How can a small protein cover an oily, mostly helical surface without offending the charged side chains around it? That is the problem at this site on a cyclic nucleotide-binding domain-containing protein from Pseudomonadota, where leucines, methionines and isoleucines lie among both acidic and basic residues.

The target sequence is MQHLEPVGKGTAIADEIFGLVGRSPFFAEFSREDISVLAGYMDVHRAQAGETIIRENDGGDFMLLIIEGAVDIFKKGMAGDQQHMTNVGPGMTLGEMSMIDGEPRFATCIATERTTFAVLHRDDMAKIILDHPSLGSKILVKLVSMLSQRLRQTSARLLQYMERGVA

The starting design, an 89-residue minibinder, is GLSRRERIELFRQILQQQRDEFIERRAARKRRRRRERRRRRRRGGGGDYDDLLDAADDIFDDIVDEAKEKAYENELNETDEEIESILSQ

Folding the sequences together gives this model.
């Protein structure tokens, strides 16, 4: 991430971020004022096609919101080869789980084209909770909801796999 | 091979192990943060605002811990209900 081009502060693109609310599961129901405040805690970066934004198993204390561009998500398979999982675009978030619970990055995220994204750090979350508790509460509720849903989905897939019998 | 009941019981064991490991990693994280805060205070840092930030960060961690522990408890309870359903047939 430190090798990626810094672009500026999120305040400069608050209107663009607000325009993504309708396409963002994370920021659904956030007001324009919420986004304006939140943007002040975010830094904007750019990745060129082929650049890695997040690497599987790295530590990470930030999440990002894709503003423009597209990102491929890969996970290492059992043979050690990269397996393509999905492609995500503007309005989608990445890396929120590691920011929330401190666990290593789940997957590798690589830009497929020139991609602009806004970054929110875990330390900024502490400041938001302290200085803007209404906004902090909204973000925490969303993060907790996503964490619970991710565990349920992962558990359901593992149980399905085990019920079919891998033999 | 394993019966369906035995596979679900193995799944429960895996889920319980994942929960235990999560709790251990969160405890280690909390010990690291306490050491970092003590180090900062020895260097003369840590005014009232920094103390409030530490408290806010602790609230965030506590909410995350409680939410994930509840999520594991729900999954374990659902798994236990399925096992009980199989045993009652």
């Amino acid at each position: 991430m430190q090798h990626l081009e810094p672009v500026g502060k999120g305040t400069a693109i608050a209107d663009e971020i607000f325009g993504l609310v309708g396409r963002s599961p994370f920021f659904a129901e956030f007001s324009r004022e919420d986004i304006s405040v939140l943007a002040g805690y975010m830094d904007v970066h750019r990745a060129q096609a082929g650049e890695t934004i997040i690497r599987e198993n790295d530590g990470g204390d930030f999440m990002l919101l894709i503003i423009e561009g597209a990102v491929d998500i890969f996970k290492k398979g059992m043979a050690g080869d990269q397996q393509h999982m999905t492609n995500v675009g503007p309005g989608m978030t990445l890396g929120e789980m590691s920011m929330i619970d401190g666990e290593p990055r789940f997957a590798t995220c690589i830009a497929t084209e020139r991609t602009t994204f806004a970054v929110l750090h875990r330390d900024d979350m502490a400041k938001i909770i302290l200085d803007h508790p209404s906004l902090g509460s909204k973000i925490l509720v969303k993060l907790v909801s996503m964490l619970s849903q991710r565990l349920r989905q992962t558990s359901a897939r593992l149980l399905q796999y085990m019920e079919r019998g891998v033999a | 091979g394993l019966s369906r009941r035995e596979r679900i019981e193995l799944f429960r064991q895996i889920l319980q192990q994942q929960r235990d490991e999560f709790i251990e990693r969160r405890a280690a994280r909390k010990r690291r943060r306490r050491r970092e805060r003590r180090r900062r205070r020895r260097r003369g840092g840590g005014g009232d605002y920094d103390d409030l930030l530490d408290a806010a960060d602790d609230i965030f961690d506590d909410i995350v811990d409680e939410a994930k522990e509840k999520a594991y408890e729900n999954e374990l309870n659902e798994t236990d209900e399925e096992i009980e359903s199989i045993l009652s047939q």

The binder meets the site with two helices. Every structure here is computed, and every verdict on binding is derived from those models, with nothing measured. Each trial mutates the reference, meaning the best design so far, and is compared with it.

What happens with R to M at position 25, in the binder's first helix?

Predicted binding is reduced. R25 lies against the target's loop residue E103 and forms a salt bridge with it. Methionine keeps the contact but has no charge to offer, which probably accounts for the loss. The binder's R26 also loses its hydrogen bond to the backbone of target D101.

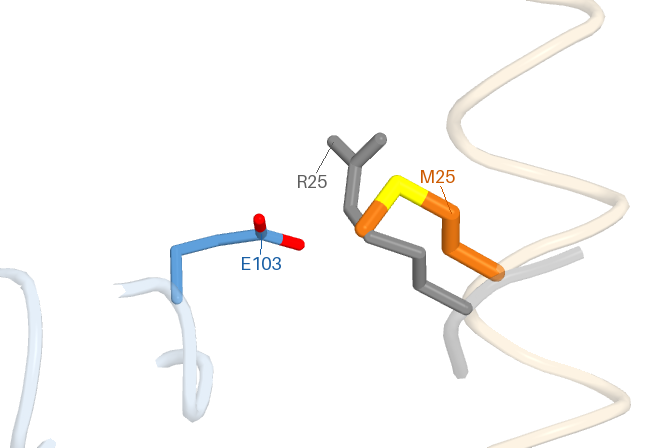
R to M at position 25 beside target E103, with the old side chain gray, the new one orange and target residues blue, as in all close-ups. In every panel, a dashed line is a polar contact in that particular model; the text follows the consensus of the predictions, so the two can differ.

How does D to E at position 61, in the second helix, fare?

It underperforms in silico. D61 forms a salt bridge with target R122, whereas glutamate only grazes that arginine. The charge is the same, so the extra methylene seems to put the carboxylate in a less useful place.

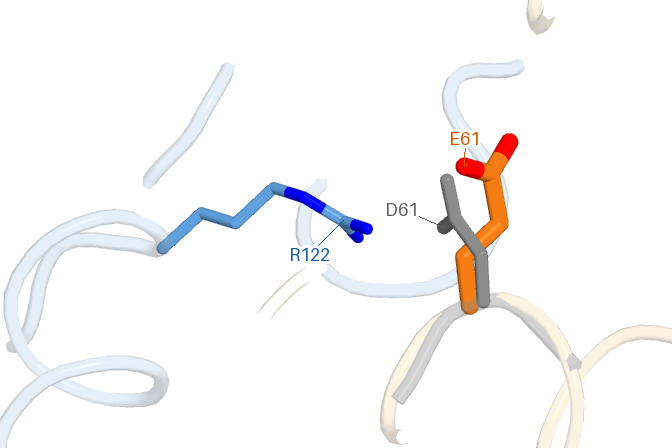
D to E at position 61, with target R122.

And R to H at position 25?

This mutation is predicted to be deleterious. Histidine touches target E103 and hydrogen-bonds to it, but it is shorter than arginine and mostly uncharged at neutral pH. As with methionine, the salt bridge disappears, suggesting that the charge pairing matters more than contact alone.

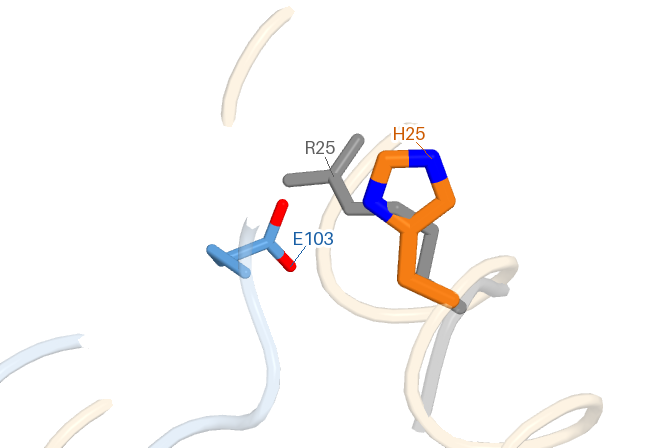
R to H at position 25, with target E103.

What comes of Y to Q at position 72, in the second helix?

The result is a large predicted loss. Y72 rests its ring against target L151, and with glutamine the complex can no longer be modelled reliably. There are no new contacts to interpret, but a broad aromatic face plausibly covers the leucine in a way that a flexible amide cannot.

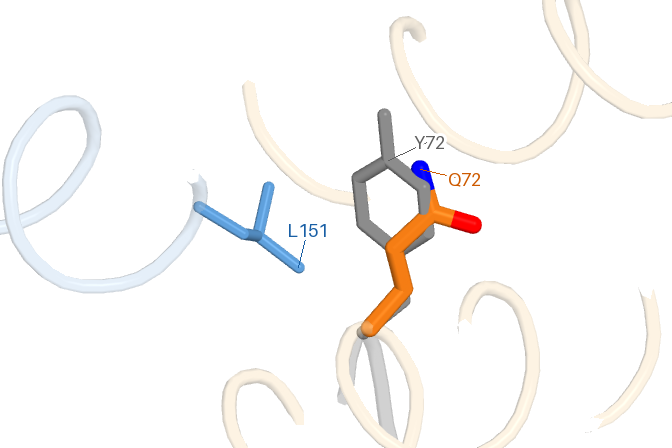
Y to Q at position 72, with target L151.

What about Y to R at position 49, in the same helix?

Predicted binding is improved, and this design becomes the reference. Y49 touches target L130 and D131, hydrogen-bonding to the latter. Arginine replaces these contacts with a salt bridge to D131, so a full positive charge appears to suit this acidic spot better. Elsewhere, the binder's I14 gains contact with target L158.

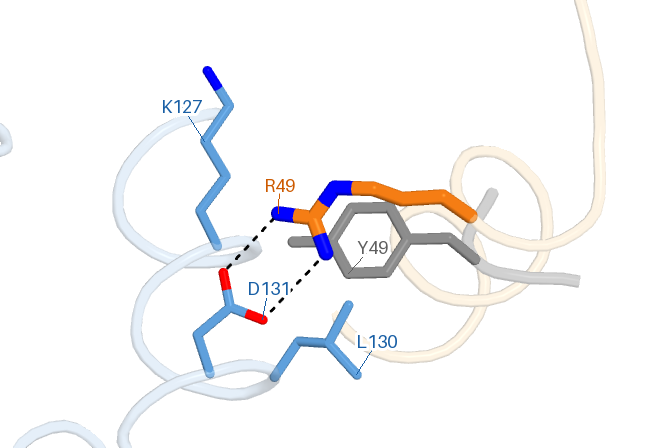
Y to R at position 49, with target K127, L130 and D131.

What does E to K at position 78, in the second helix, do?

It is predicted to be neutral and is not kept. Although E78 pairs with target R152 in the starting model, it has no consistent partner in the current reference. Lysine brings a like charge near R152 at no apparent net cost, perhaps offset by other shifts, such as a new salt bridge between binder R7 and target E163.

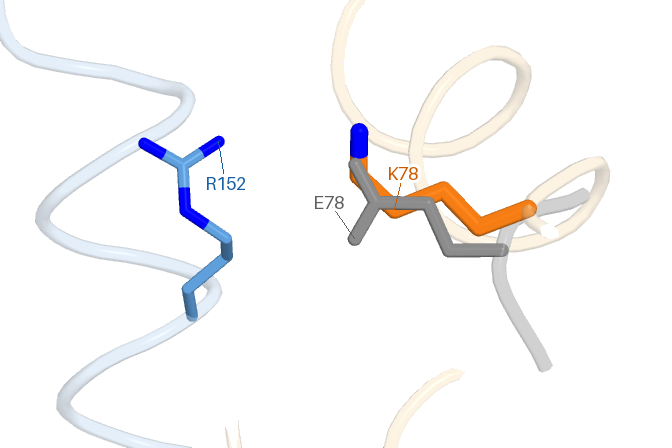
E to K at position 78, with target R152.

How does K to Q at position 68, also in the second helix, compare?

It outperforms the reference in silico and takes its place, carrying R49 along. K68 forms a salt bridge with target D101, while glutamine lies against target L147. An uncharged side chain may sit more comfortably beside that leucine, since shielding a charge from water is costly.

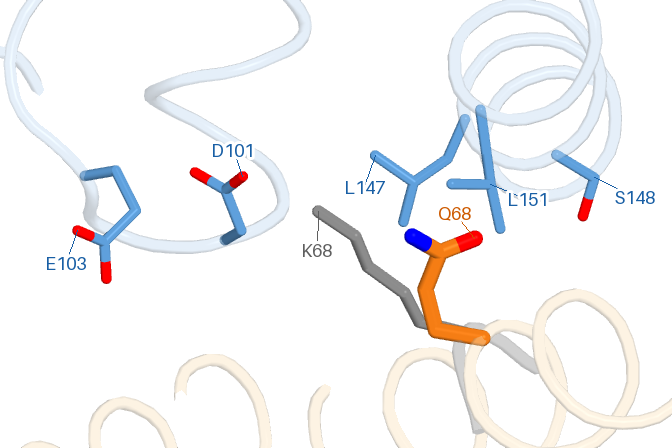
K to Q at position 68, with target D101, E103, L147, S148 and L151.

What follows from D to E at position 57, in the second helix?

A predicted loss follows. D57 holds target R122 through both a salt bridge and a hydrogen bond involving the backbone. Glutamate retains only the salt bridge. As at position 61, the shorter acid seems to fit the geometry around this arginine better.

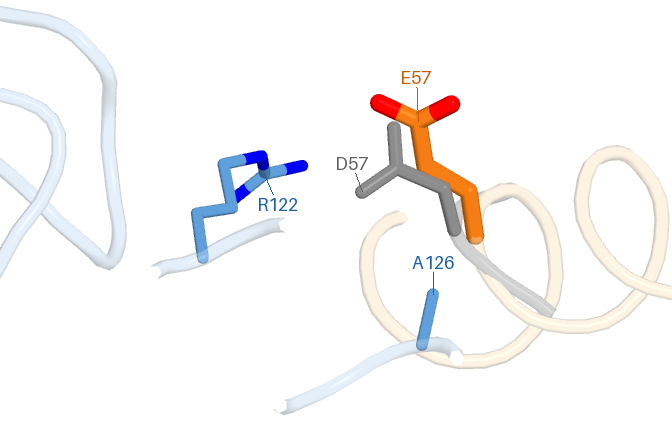
D to E at position 57, with target R122 and A126.

What is the effect of L to I at position 15, in the first helix?

The design underperforms in silico. Either side chain just brushes target S155, so the direct contacts do not explain the result. Isoleucine branches close to the backbone and favors helices less than leucine does, which could contribute.

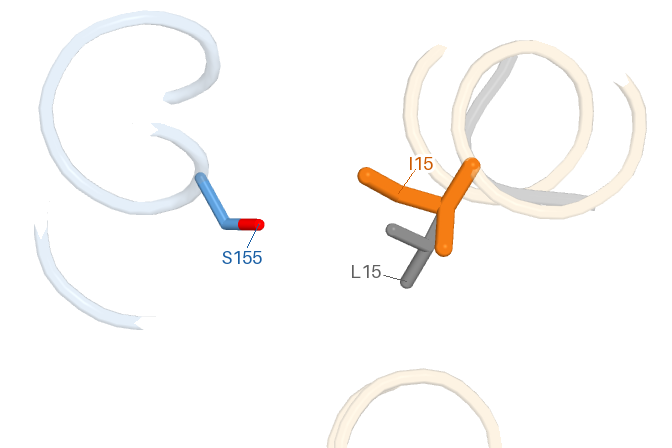
L to I at position 15, with target S155.

What happens when F to L at position 11, L to M at position 53 and I to S at position 63 are combined?

Predicted binding is reduced. In the first helix, F11 spans target S155, L158, L159 and M162, while the smaller leucine reaches only S155 and L159. In the second, M53 keeps the leucine's contacts with target A126, K127 and L130, and S63 settles against target L140, which isoleucine hardly reaches. Binder R4 also loses its salt bridge to target E163. Thinner hydrophobic coverage at position 11 is a plausible cause, but the trial cannot separate the mutations.

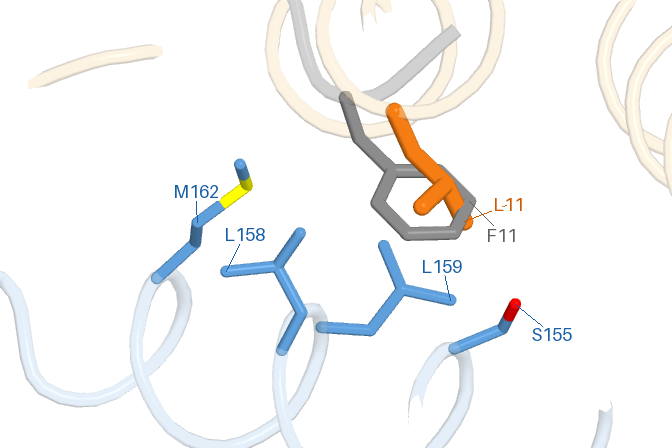
F to L at position 11, with target S155, L158, L159 and M162.

How about L to R at position 52, in the second helix?

Predicted binding is unchanged, and the reference stands. Both side chains lean on target L130. Arginine's hydrocarbon stem can presumably stand in for leucine while its charged tip stays in water.

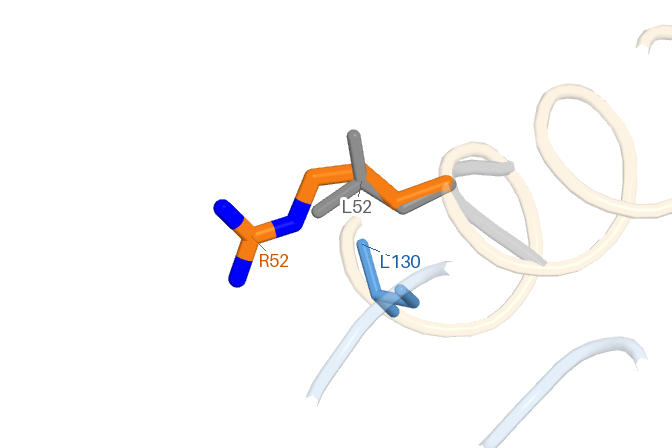
L to R at position 52, with target L130.

What does V to M at position 64, in the same helix, bring?

It brings neither a predicted gain nor a loss, and valine stays. V64 touches target I100, and methionine extends further to L143, V144 and L147. There is evidently room in the model for a longer side chain, though the added contact may be offset by the cost of ordering a flexible methionine.

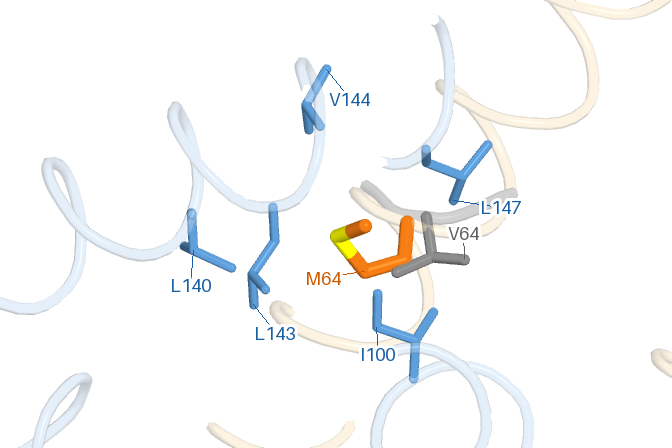
V to M at position 64, with target I100, L140, L143, V144 and L147.

What comes of R to Q at position 7 together with R to N at position 25 and Y to D at position 72?

The combination is predicted to be strongly deleterious, and no dependable binding arrangement emerges. In the reference, R7 hydrogen-bonds to the backbone of target M162 and E163, R25 pairs with target E103, and Y72 covers target L151. Earlier replacements at positions 25 and 72 are unfavorable on their own, so both are suspects, but the share of each mutation is unknown.

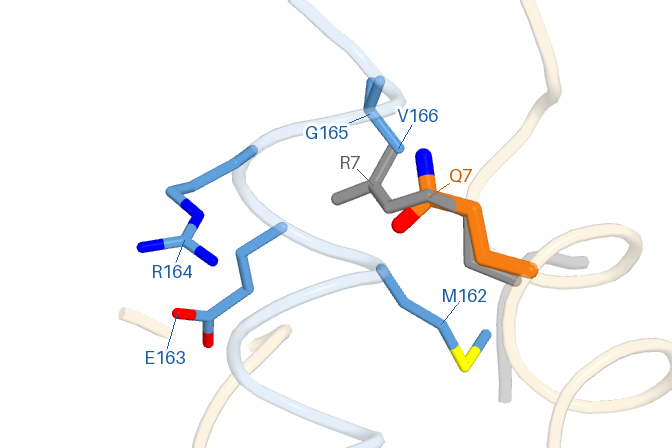
R to Q at position 7, with target residues M162 through V166.

How does the design respond to E to S at position 75, in the second helix?

Predicted binding is sharply reduced. E75 lies along target L151 and forms a salt bridge with target R152. Serine is short and uncharged, and makes only a glancing contact with target S155. The position appears to need reach, negative charge or both.

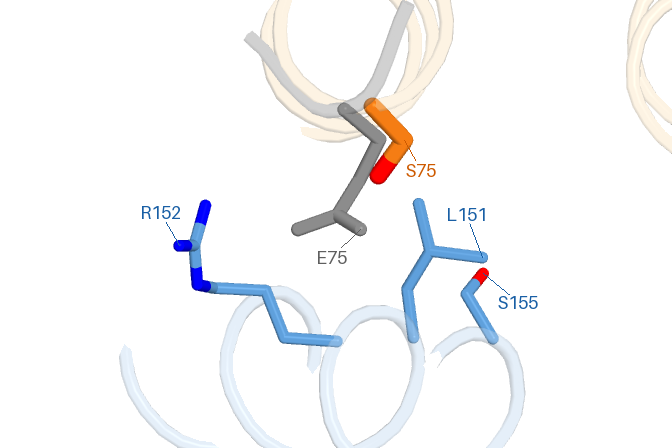
E to S at position 75, with target L151, R152 and S155.

And F to N at position 60, in the same helix?

It underperforms by a wide margin in silico. F60 nestles among target M125, I129, L140 and L143, alongside R122. Asparagine touches only target I100 and R122. A small polar group probably leaves this hydrophobic hollow poorly filled.

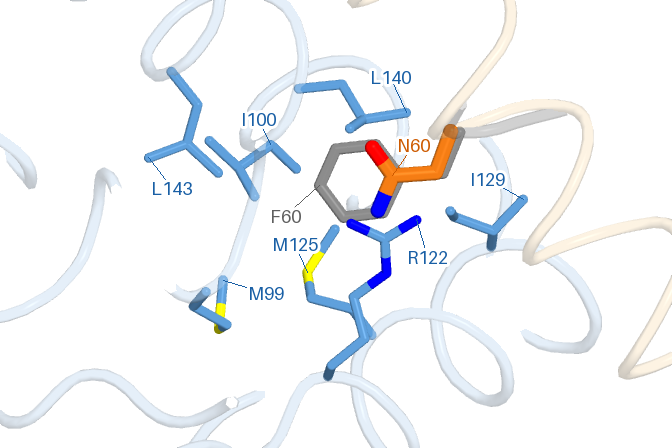
F to N at position 60, with target M99, I100, R122, M125, I129, L140 and L143.

What results from I to L at position 8, L to R at position 52 and I to T at position 63 together?

The set gives a predicted gain and becomes the reference. In the first helix, L8 rests against target L159, which isoleucine merely skims. R52 maintains the contact with target L130, and T63, like the isoleucine before it, stays at the fringe of target L140 and V144. Binder F60 also gains contact with target I100. Since R52 alone is neutral, the closer fit of L8 is an attractive explanation, but T63 or the combination could be responsible.

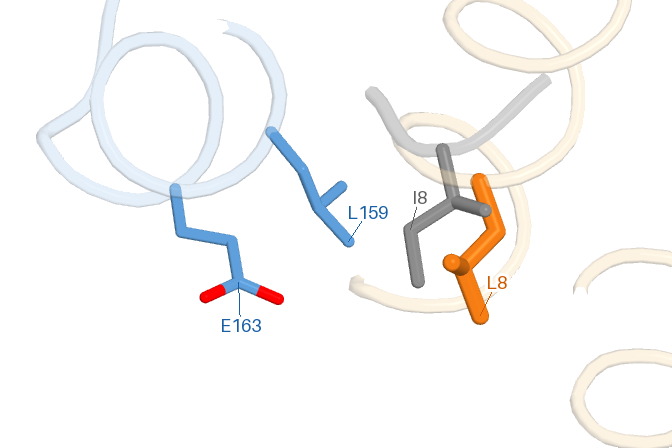
I to L at position 8, with target L159 and E163.

This reference is the best design overall, carrying L8, R49, R52, T63 and Q68. Its predicted binding is greatly improved over the start, and its interface is modelled with confidence.

The final sequence is GLSRRERLELFRQILQQQRDEFIERRAARKRRRRRERRRRRRRGGGGDRDDRLDAADDIFDDTVDEAQEKAYENELNETDEEIESILSQ

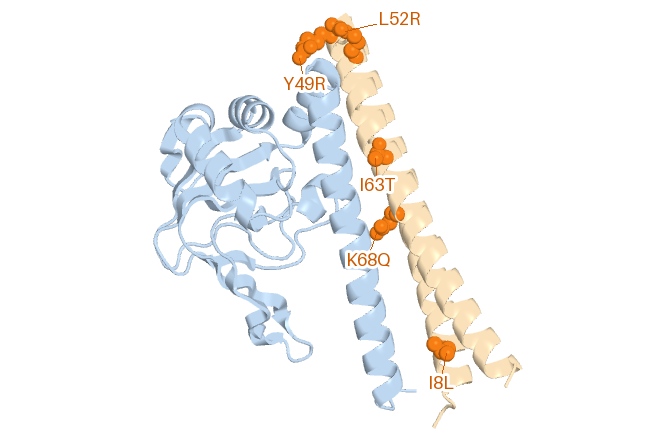
The whole final complex, with the target pale blue, the binder pale orange and side chains that differ from the start as orange spheres.

So what does this target want from a binder?

The predictions favor large hydrophobic side chains over its oily patches: binder F60 in the hollow by target M125, I129, L140 and L143, and binder Y72 over target L151. Less certainly, they favor binder F11 and L8 on the target helix bearing L159 and M162. Around these, they favor well-placed charges: arginines at binder positions 25 and 49 for target E103 and D131, short aspartates at 57 and 61 for target R122, and glutamate at 75 for target R152. Beside target L147, glutamine at binder position 68 is preferred to lysine.

Binder positions 52, 64 and 78 tolerate the replacements tried. The models argue against polar substitutes for the rings at 60 and 72, lengthening the aspartates, giving up the salt bridges at 25 and 75, and placing isoleucine at 15.